The target was a DUF2158 domain-containing protein from Pseudomonadota.

Target sequence: MGIRENFKVGSKVVLNSGGPVMTVKSVESTPLSVRYWCQWFAGKKLEQGQFPQDSLEPVPEAGE

Starting antibody Fv, with heavy (H:) and light (L:) chains each numbered sequentially: VH: QVQLVQSGAEVKKPGSSVKVSCKSSGGSIGNVVISWVRQAPGQGLDWMGGIIPGSDNIAYAQKFQGRVTISADIFSNTAYMELNSLTSEDTAVYFCARLELGPSGEVSYVWGQGTTVTVSS VL: QSALTQPPAVSGTPGQRVTISCSGSDSNIGDNSVNWYQQFPGTAPKLLIYSNNKRPSVVPDRFSGSKSGTSASLAISGLQSEDEAEYYCAAVDDSLQDEVFGGGTQLTVL

Structure prediction before any mutation:
Amino acid sequence: MGIRENFKVGSKVVLNSGGPVMTVKSVESTPLSVRYWCQWFAGKKLEQGQFPQDSLEPVPEAGE
Amino acid sequence: QVQLVQSGAEVKKPGSSVKVSCKSSGGSIGNVVISWVRQAPGQGLDWMGGIIPGSDNIAYAQKFQGRVTISADIFSNTAYMELNSLTSEDTAVYFCARLELGPSGEVSYVWGQGTTVTVSS
Amino acid sequence: QSALTQPPAVSGTPGQRVTISCSGSDSNIGDNSVNWYQQFPGTAPKLLIYSNNKRPSVVPDRFSGSKSGTSASLAISGLQSEDEAEYYCAAVDDSLQDEVFGGGTQLTVL
């Protein structure tokens, strides 16, 4: 079962469980898994973390 | 610091099999990718496959499908690669590698020292 | 027969900037991130560049990577004698469901 990169550096993503919009900083790919290092603001504080691909969804584009 | 220590060099006859071990000291292997890569003398790198030991997630390169078995034992923190039906073309150094996450989100692979397998009659 | 094509050799003199090309297809470099590895004789490969253009902290900033379309490039500025090594590009290939490597490029520092 193959894995492909769903997002690129600069993509906006959100956790499947909700929470803040995050920006993809880097992508770590293997044939078995894809992980993303993401950044986001919690108030004025810049936070970062690494997330498996299956925990992330794209942020819907507004269309306007 | 995470280190990967592989089993020692082996000399094998054609038609036999070899099983190489890769023990991780520090850091559990349960939720990381362990990859296997080989390099024949004077040649490039050739991905063989990989495993995420804590899940039922194993992948094999098309070139080795049917001849290679990759496994792991989380209790001993050790991954294994077994290659069957050896020929002289399987003479190579076999490496394992795992992804290491640094404190500022930097990424590196931690590589084992390599295991030389020589297949000769 | 590598899915990714690299020149077999490049050379430069100390202080120069050299580049190493890596040509692939839509199913590998086009769709997926490129890593670069450095390998000295008799040692394991070492990750040099990941996510197309990111460096691990231990890698000097004179190493840089880039990607355009289905091609990637590693650049080394301020070339030093210690840079003499073999360099490999790598990416996941969606069609094969494998990680694929370039054939390697031997860098000689003259």
């Amino acid at each position: 079962m193959g894995i492909r990169e769903n997002f690129k550096v600069g993509s906006k993503v959100v956790l499947n469980s909700g929470g803040p919009v995050m920006t993809v900083k880097s992508v770590e790919s293997t044939p078995l898994s894809v992980r993303y290092w993401c950044q986001w603001f919690a108030g004025k504080k810049l936070e970062q973390g690494q997330f498996p691909q299956d925990s992330l969804e794209p942020v819907p584009e507004a269309g306007e | 610091q995470v280190q990967l220590v592989q089993s020692g060099a082996e000399v094998k006859k054609p038609g036999s099999s070899v099983k190489v071990s890769c023990k991780s000291s520090g850091g559990s292997i349960g939720n990381v990718v362990i990859s296997w890569v080989r390099q024949a003398p004077g040649q490039g790198l050739d991905w063989m496959g990989g495993i995420i030991p804590g899940s039922d997630n194993i992948a094999y390169a098309q070139k080795f499908q049917g001849r290679v078995t990759i496994s792991a034992d989380i209790f001993s923190n050790t991954a294994y690669m077994e290659l069957n039906s050896l020929t002289s073309e399987d003479t190579a150094v076999y490496f394992c590698a795992r992804l290491e996450l640094g404190p500022s989100g930097e990424v590196s692979y931690v590589w084992g020292q390599g295991t030389t397998v020589t297949v000769s009659s | 027969q590598s899915a990714l094509t690299q020149p077999p050799a490049v050379s430069g003199t100390p202080g120069q900037r050299v580049t190493i090309s890596c040509s692939g297809s839509d199913s590998n470099i086009g769709d997926n991130s490129v890593n670069w590895y450095q390998q000295f004789p008799g040692t394991a490969p070492k990750l040099l560049i990941y996510s197309n253009n990111k460096r691990p902290s231990v890698v000097p900033d004179r190493f840089s990577g880039s990607k355009s379309g289905t091609s990637a490039s590693l650049a080394i500025s301020g070339l030093q004698s210690e840079d003499e090594a073999e360099y490999y590009c790598a990416a996941v290939d969606d069609s094969l469901q494998d990680e694929v490597f370039g054939g390697g490029t031997q860098l000689t520092v003259l």

All structures and binding effects here were computed rather than measured, and they could be wrong.

## Design 1: L:Ser51

When L:serine 51 was mutated to glycine, the predicted verdict for binding was a large impairment. In the starting design, this CDR-L2 serine lay against target Ser26 and hydrogen-bonded to the backbone of target Val27, both in a strand. The variant could not be placed confidently on the target. Glycine has no side chain to make that bond, so the mutation probably removed an anchor.

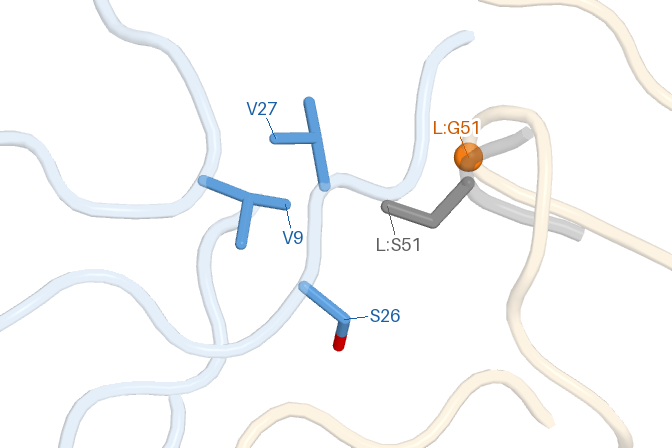
L:Ser51 to glycine, overlaid on the earlier pose near target Val9, Ser26 and Val27, with the old side chain gray, the new one orange and target residues blue. Dashes in these pictures mark polar contacts in a single prediction; only those that persist from model to model count as bonds in the text.

## Design 2: H:Gly50

Once H:glycine 50 became tyrosine, binding was expected to fall far below that of the starting design, still the current lead. This CDR-H2 glycine only grazed Leu32, in a target loop, and the variant had no reliable pose. A glycine with little contact can still matter by leaving room, which a tyrosine ring may have filled.

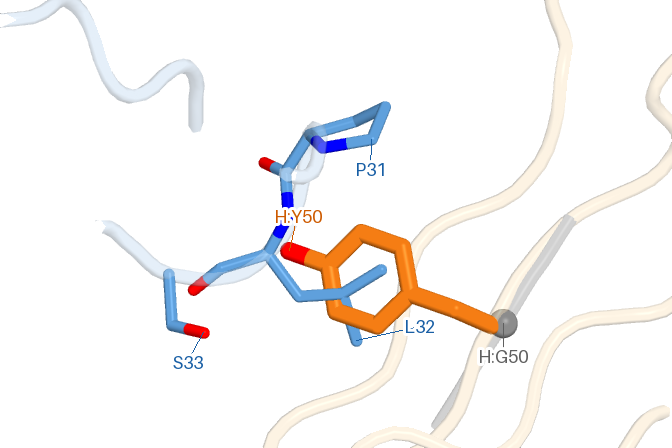
H:Gly50 to tyrosine, overlaid on the earlier pose beside target Pro31, Leu32 and Ser33.

## Design 3: H:Gly50

Next came H:glycine 50 to valine, predicted to reduce binding sharply. Valine is much smaller than tyrosine and might seem a natural partner for target Leu32, yet again no trustworthy complex emerged. Either space was very tight or the antibody needed glycine's backbone freedom here.

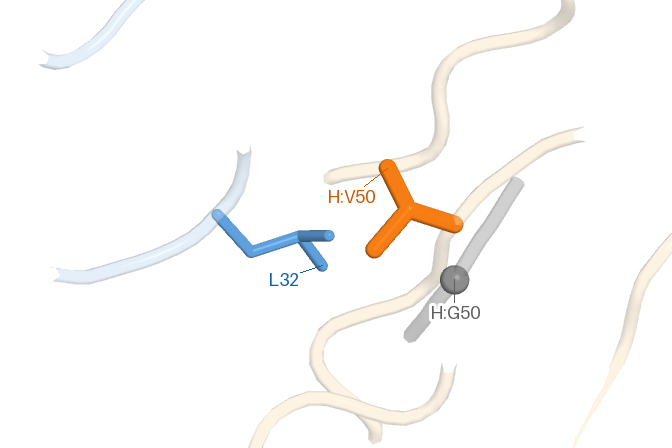
H:Gly50 to valine, overlaid on the earlier pose beside target Leu32.

## Design 4: H:Tyr109

With H:tyrosine 109 changed to leucine, the computed verdict was a severe impairment. This CDR-H3 tyrosine had only brushed target Ser29 and Thr30, and the variant's position was uncertain. Such faint contacts did not explain the loss, though the ring may have supported the antibody's own loop structure.

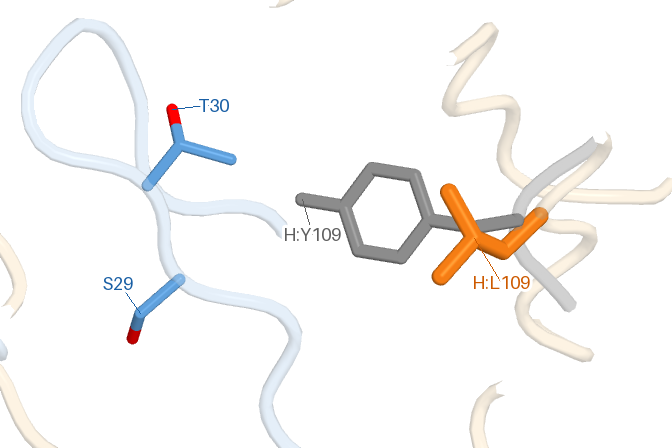
H:Tyr109 to leucine, overlaid on the earlier pose near target Ser29 and Thr30.

## Design 5: L:Asp94

Once L:aspartate 94 was replaced by tryptophan, binding was expected to increase, and this design became the current lead. The CDR-L3 aspartate had hardly reached target Ile3 and Arg4, in the N-terminal loop. Tryptophan packed against Arg4, and L:Asp31, already that arginine's salt-bridge partner, now packed against it too. A broad aromatic ring suits arginine's long side chain and flat charged tip, which plausibly explained the gain.

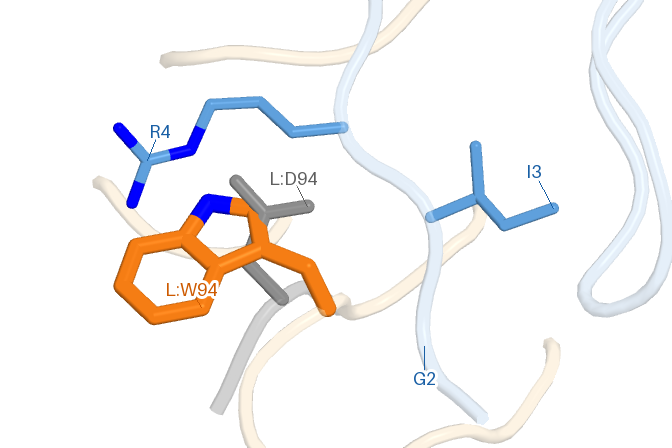
L:Asp94 to tryptophan, with target Gly2, Ile3 and Arg4.

## Design 6: H:Gly105

H:glycine 105 to asparagine drew a prediction of essentially no effect on binding. Both residues at this CDR-H3 position merely skimmed target Trp37 and Gln48, so the added amide found no partner. Packing was lost between H:Leu101 and target Trp37, and between L:Asp31 and target Arg4, without evident cost. The current lead kept its glycine.

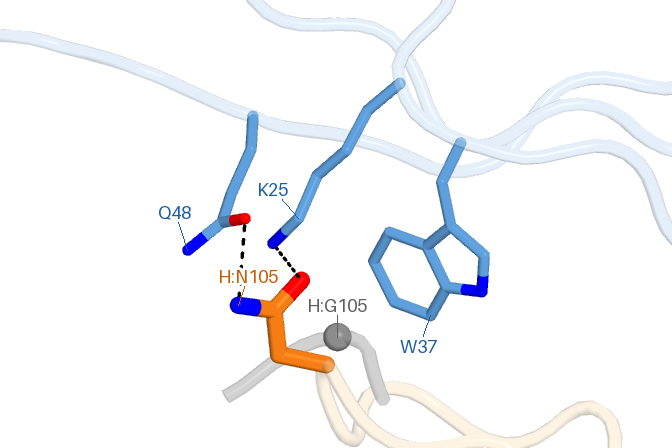
H:Gly105 to asparagine, with target Lys25, Trp37 and Gln48.

## Design 7: H:Leu99

When H:leucine 99 was mutated to methionine, the predicted verdict was no real change. In CDR-H3, the longer, more flexible methionine rested on target Glu28, which leucine had scarcely met, while L:Asp31 lost its packing on target Arg4. The extra contact brought no net benefit, and leucine stayed.

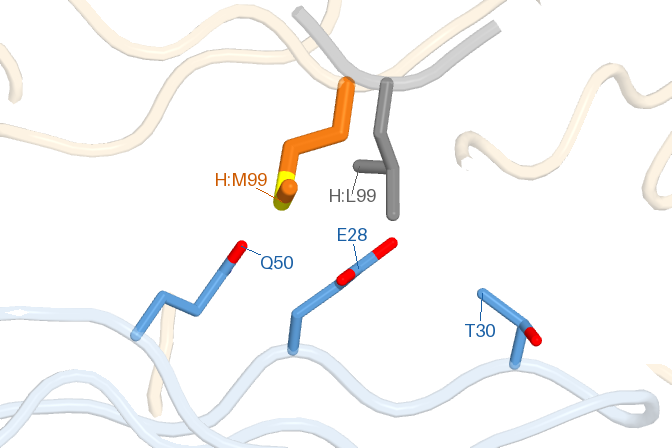
H:Leu99 to methionine, with target Glu28, Thr30 and Gln50.

## Design 8: H:Ile51

With H:isoleucine 51 exchanged for leucine, binding was expected to stay level with the current lead. Both isomers sat in CDR-H2 at the fringe of target Leu32. The swap preserved size and hydrophobicity, changed no contacts and was not retained.

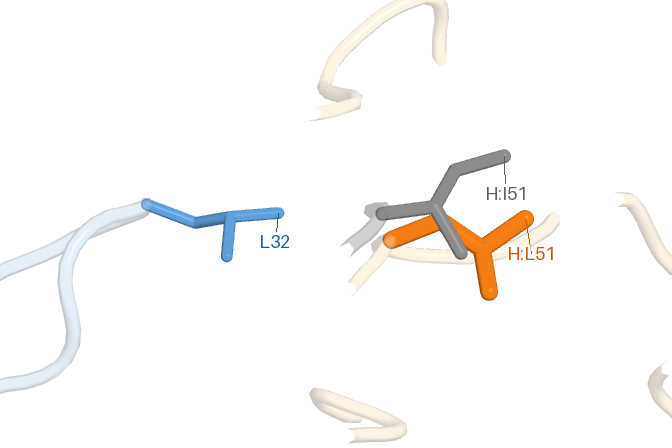
H:Ile51 to leucine, with target Leu32.

## Design 9: L:Val92

For L:valine 92 to threonine, the predicted call was little change in binding. The CDR-L3 valine packed against target Ser29, Thr30 and Pro31. Threonine, similar in shape, kept the packing on Thr30 and Pro31 and hydrogen-bonded to the backbone of Ser29 and Thr30. Burying a hydroxyl means stripping away its water, which may have offset those bonds. Valine remained.

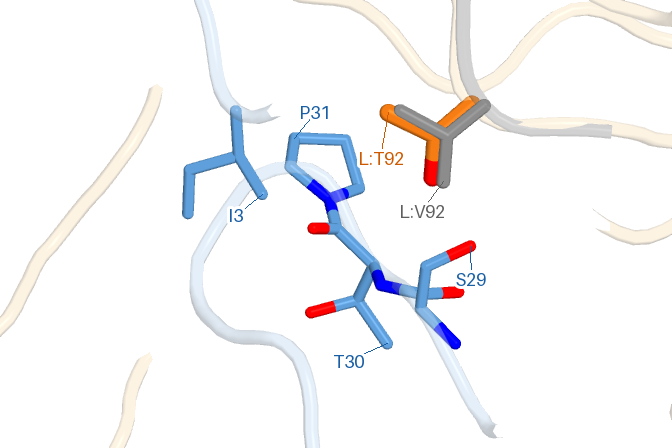
L:Val92 to threonine, with target Ile3, Ser29, Thr30 and Pro31.

## Design 10: L:Ser51

When L:serine 51 was changed to methionine, the computed verdict was impaired binding. Methionine packed on target Ser26 and Val27 but gave up serine's hydrogen bond to the Val27 backbone, and L:Asp31 stopped packing on target Arg4. New contacts from H:Trp47, H:Leu101 and H:Gly105, to target Leu32, Tyr36 and Ser26 respectively, did not compensate. Together with the glycine result, this suggested that the position needed a hydrogen-bonding side chain.

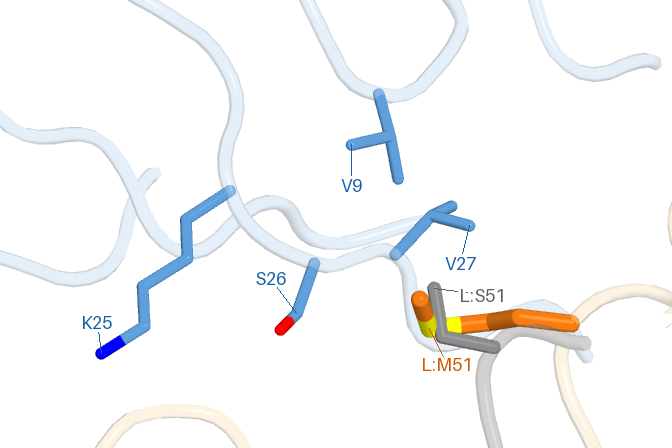
L:Ser51 to methionine, with target Val9, Lys25, Ser26 and Val27.

## Design 11: H:Ser104

Once H:serine 104 became isoleucine, binding was expected to match the current lead. A backbone hydrogen bond between this CDR-H3 residue and target Gln48 dwindled to a glancing contact. H:Leu101 also lost its packing on target Trp37, as did L:Asp31 on target Arg4. These contacts appeared dispensable, but isoleucine offered no advantage and was dropped.

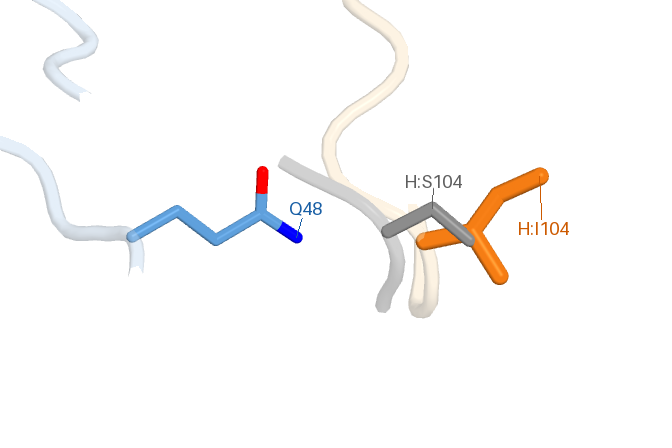
H:Ser104 to isoleucine, with target Gln48.

## Design 12: H:Gly50

H:glycine 50 to lysine was predicted to weaken binding greatly. Where glycine had left little more than a gap beside target Leu32, lysine gave no dependable pose. Aromatic, branched and flexible charged side chains had now fared alike, pointing to a need for glycine's small size or flexibility.

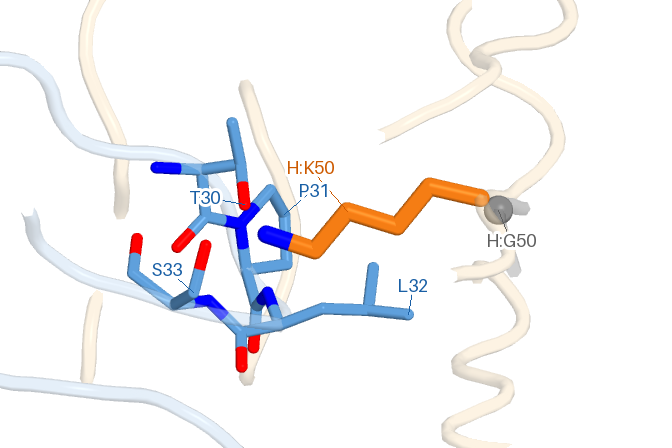
H:Gly50 to lysine, overlaid on the earlier pose near target Thr30, Pro31, Leu32 and Ser33.

## Design 13: H:Asn57

With H:asparagine 57 mutated to tryptophan, the predicted verdict was an impairment. The CDR-H2 asparagine both packed on target Leu32 and hydrogen-bonded to its backbone. Tryptophan kept only the packing, and L:Asp31 again lost its packing on target Arg4. Because that second loss also occurred in neutral designs, the missing hydrogen bond was the likelier cause.

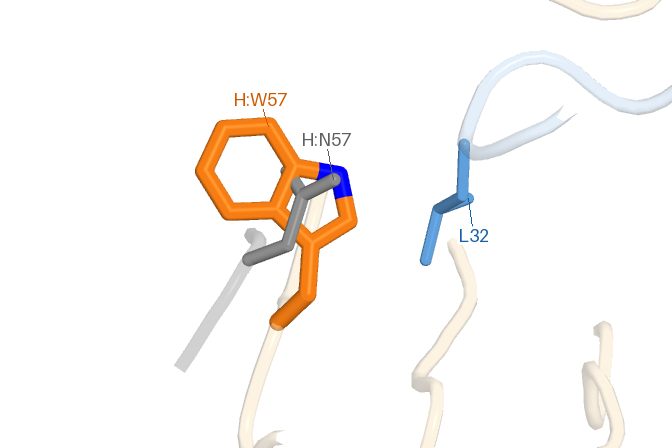
H:Asn57 to tryptophan, with target Leu32.

## Design 14: H:Leu101

Once H:leucine 101 was replaced by phenylalanine, binding was expected to rise, and the mutation joined L:Trp94 in the current lead. The CDR-H3 leucine had packed on target Trp37 and Gln50, whereas phenylalanine lay against target Arg35. Elsewhere, L:Asn35 gained a hydrogen bond to target Glu28, and L:Ser51 lost its packing on target Ser26. Pairing a ring with an arginine may again have helped, although those other shifts could have contributed.

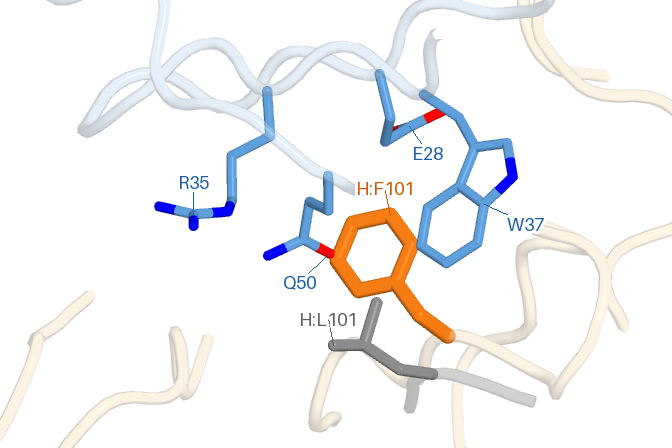
H:Leu101 to phenylalanine, with target Glu28, Arg35, Trp37 and Gln50.

## Design 15: L:Asn32

For L:asparagine 32 to tyrosine, the predicted call was reduced binding. In the current lead, this CDR-L1 asparagine hydrogen-bonded to the backbone of target Ile3 and Glu5 and packed on Glu5. Tyrosine packed along Ile3, Arg4 and Glu5 and kept the Ile3 bond, but lost the one to Glu5. L:Ser51 regained target Ser26, while L:Asp31, L:Val92 and L:Trp94 lost packing on target Arg4, Ile3 and Gly2 respectively. The ring probably disturbed its neighbors' fit as well as costing a bond.

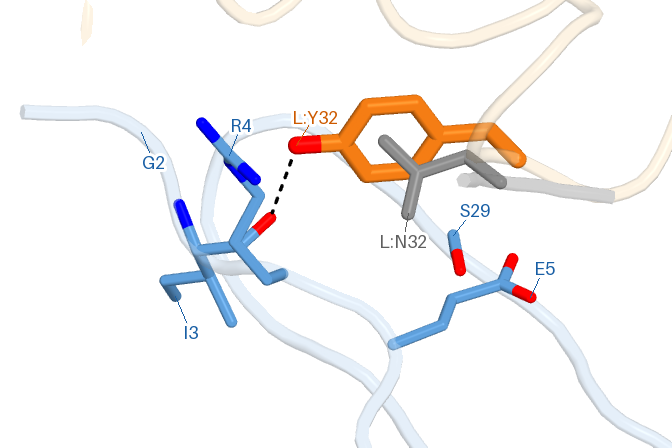
L:Asn32 to tyrosine, with target Gly2, Ile3, Arg4, Glu5 and Ser29.

## Design 16: L:Trp94

When L:tryptophan 94 was changed to phenylalanine, the computed verdict was no appreciable change. The smaller ring still packed on target Gly2 and Arg4, and a backbone-to-backbone hydrogen bond formed with Gly2. H:Phe101 gained contact with target Ser26 and Tyr36, and H:Gly105 bonded to Ser26, while L:Asn32 and L:Asn35 lost their bonds to target Ile3 and Glu28. Either aromatic residue seemed to serve, and tryptophan stayed.

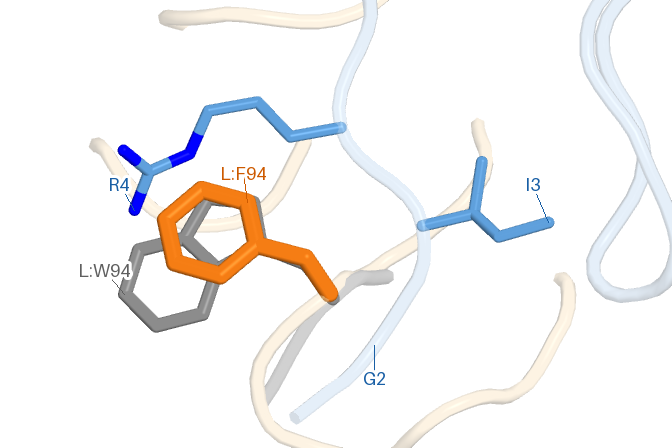
L:Trp94 to phenylalanine, with target Gly2, Ile3 and Arg4.

## Design 17: L:Ser51

Once L:serine 51 became asparagine, binding was expected to increase over the current lead, and the mutation was kept. Asparagine preserved the hydrogen bond to the target Val27 backbone and added packing on target Val9, Ser26 and Val27. H:Phe101 reached target Ser26 and Val27, and the backbone of H:Asn31 bonded to target Arg35. In exchange, H:Val107 and L:Asp31 lost packing on target Glu28 and Arg4, and L:Asn32 lost its bond to target Ile3. Unlike glycine or methionine, asparagine supplied both the polar anchor and extra surface, the likely reason for the gain.

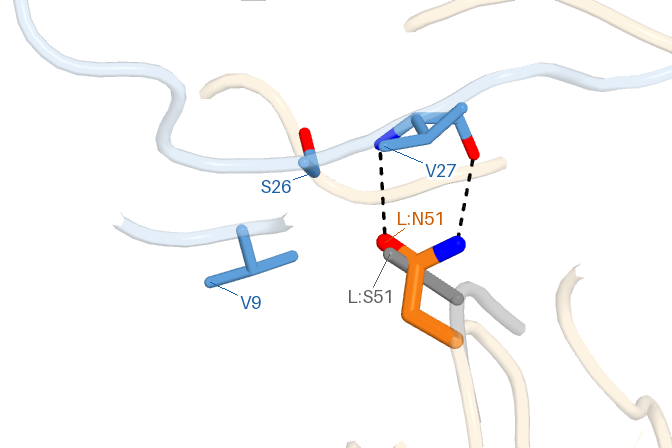
L:Ser51 to asparagine, with target Val9, Ser26 and Val27.

## The final design

Design 17 was the best overall, combining L:aspartate 94 to tryptophan, H:leucine 101 to phenylalanine and L:serine 51 to asparagine. It was predicted to bind far better than the starting design, with a confidently modelled interface.

Final sequence: VH: QVQLVQSGAEVKKPGSSVKVSCKSSGGSIGNVVISWVRQAPGQGLDWMGGIIPGSDNIAYAQKFQGRVTISADIFSNTAYMELNSLTSEDTAVYFCARLEFGPSGEVSYVWGQGTTVTVSS VL: QSALTQPPAVSGTPGQRVTISCSGSDSNIGDNSVNWYQQFPGTAPKLLIYNNNKRPSVVPDRFSGSKSGTSASLAISGLQSEDEAEYYCAAVDWSLQDEVFGGGTQLTVL

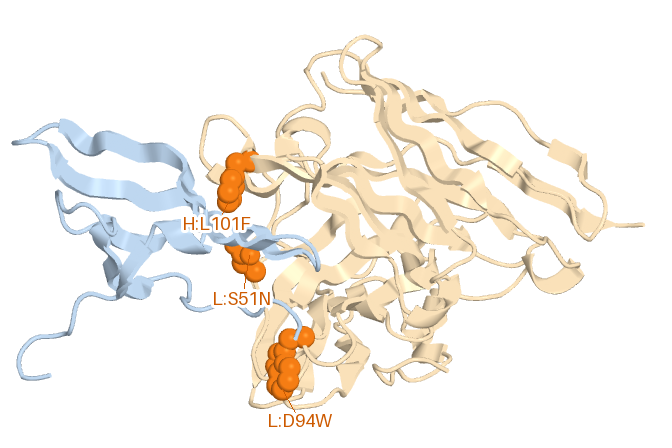
The whole final complex, with the target pale blue, the binder pale orange and the side chains that differ from the start as orange spheres.

## What the predictions favored

At the target's N-terminal loop, the predictions favored an aromatic residue at L:94, tryptophan or phenylalanine, against Gly2 and Arg4. Beside it, L:Asp31 formed a salt bridge with target Arg4, and the compact polar residues L:Asn32 and L:Ser33 hydrogen-bonded to target Glu5.

Along the target's strands, they favored asparagine at L:51, which bonded to the Val27 backbone while packing around it. They also favored phenylalanine at H:101, which in the final model lay against target Ser26 to Glu28, Arg35 to Trp37, and Gln50.

Around target Thr30, Pro31 and Leu32, the final design used largely hydrophobic packing from H:Val33, H:Trp47, H:Ile52, H:Ala59 and L:Val92, of which only the last was varied, with threonine serving equally well. Here the predictions favored keeping H:Asn57 for its bond to the target Leu32 backbone, along with H:Gly50 and H:Tyr109 despite their faint contacts.

The mutations to avoid were those that put a side chain on H:50, swapped the H:109 ring for leucine, or sacrificed a hydrogen bond to the target backbone at L:32, L:51 or H:57. Added bulk was predicted to help where a ring met a target arginine, or where the larger residue preserved an existing polar anchor.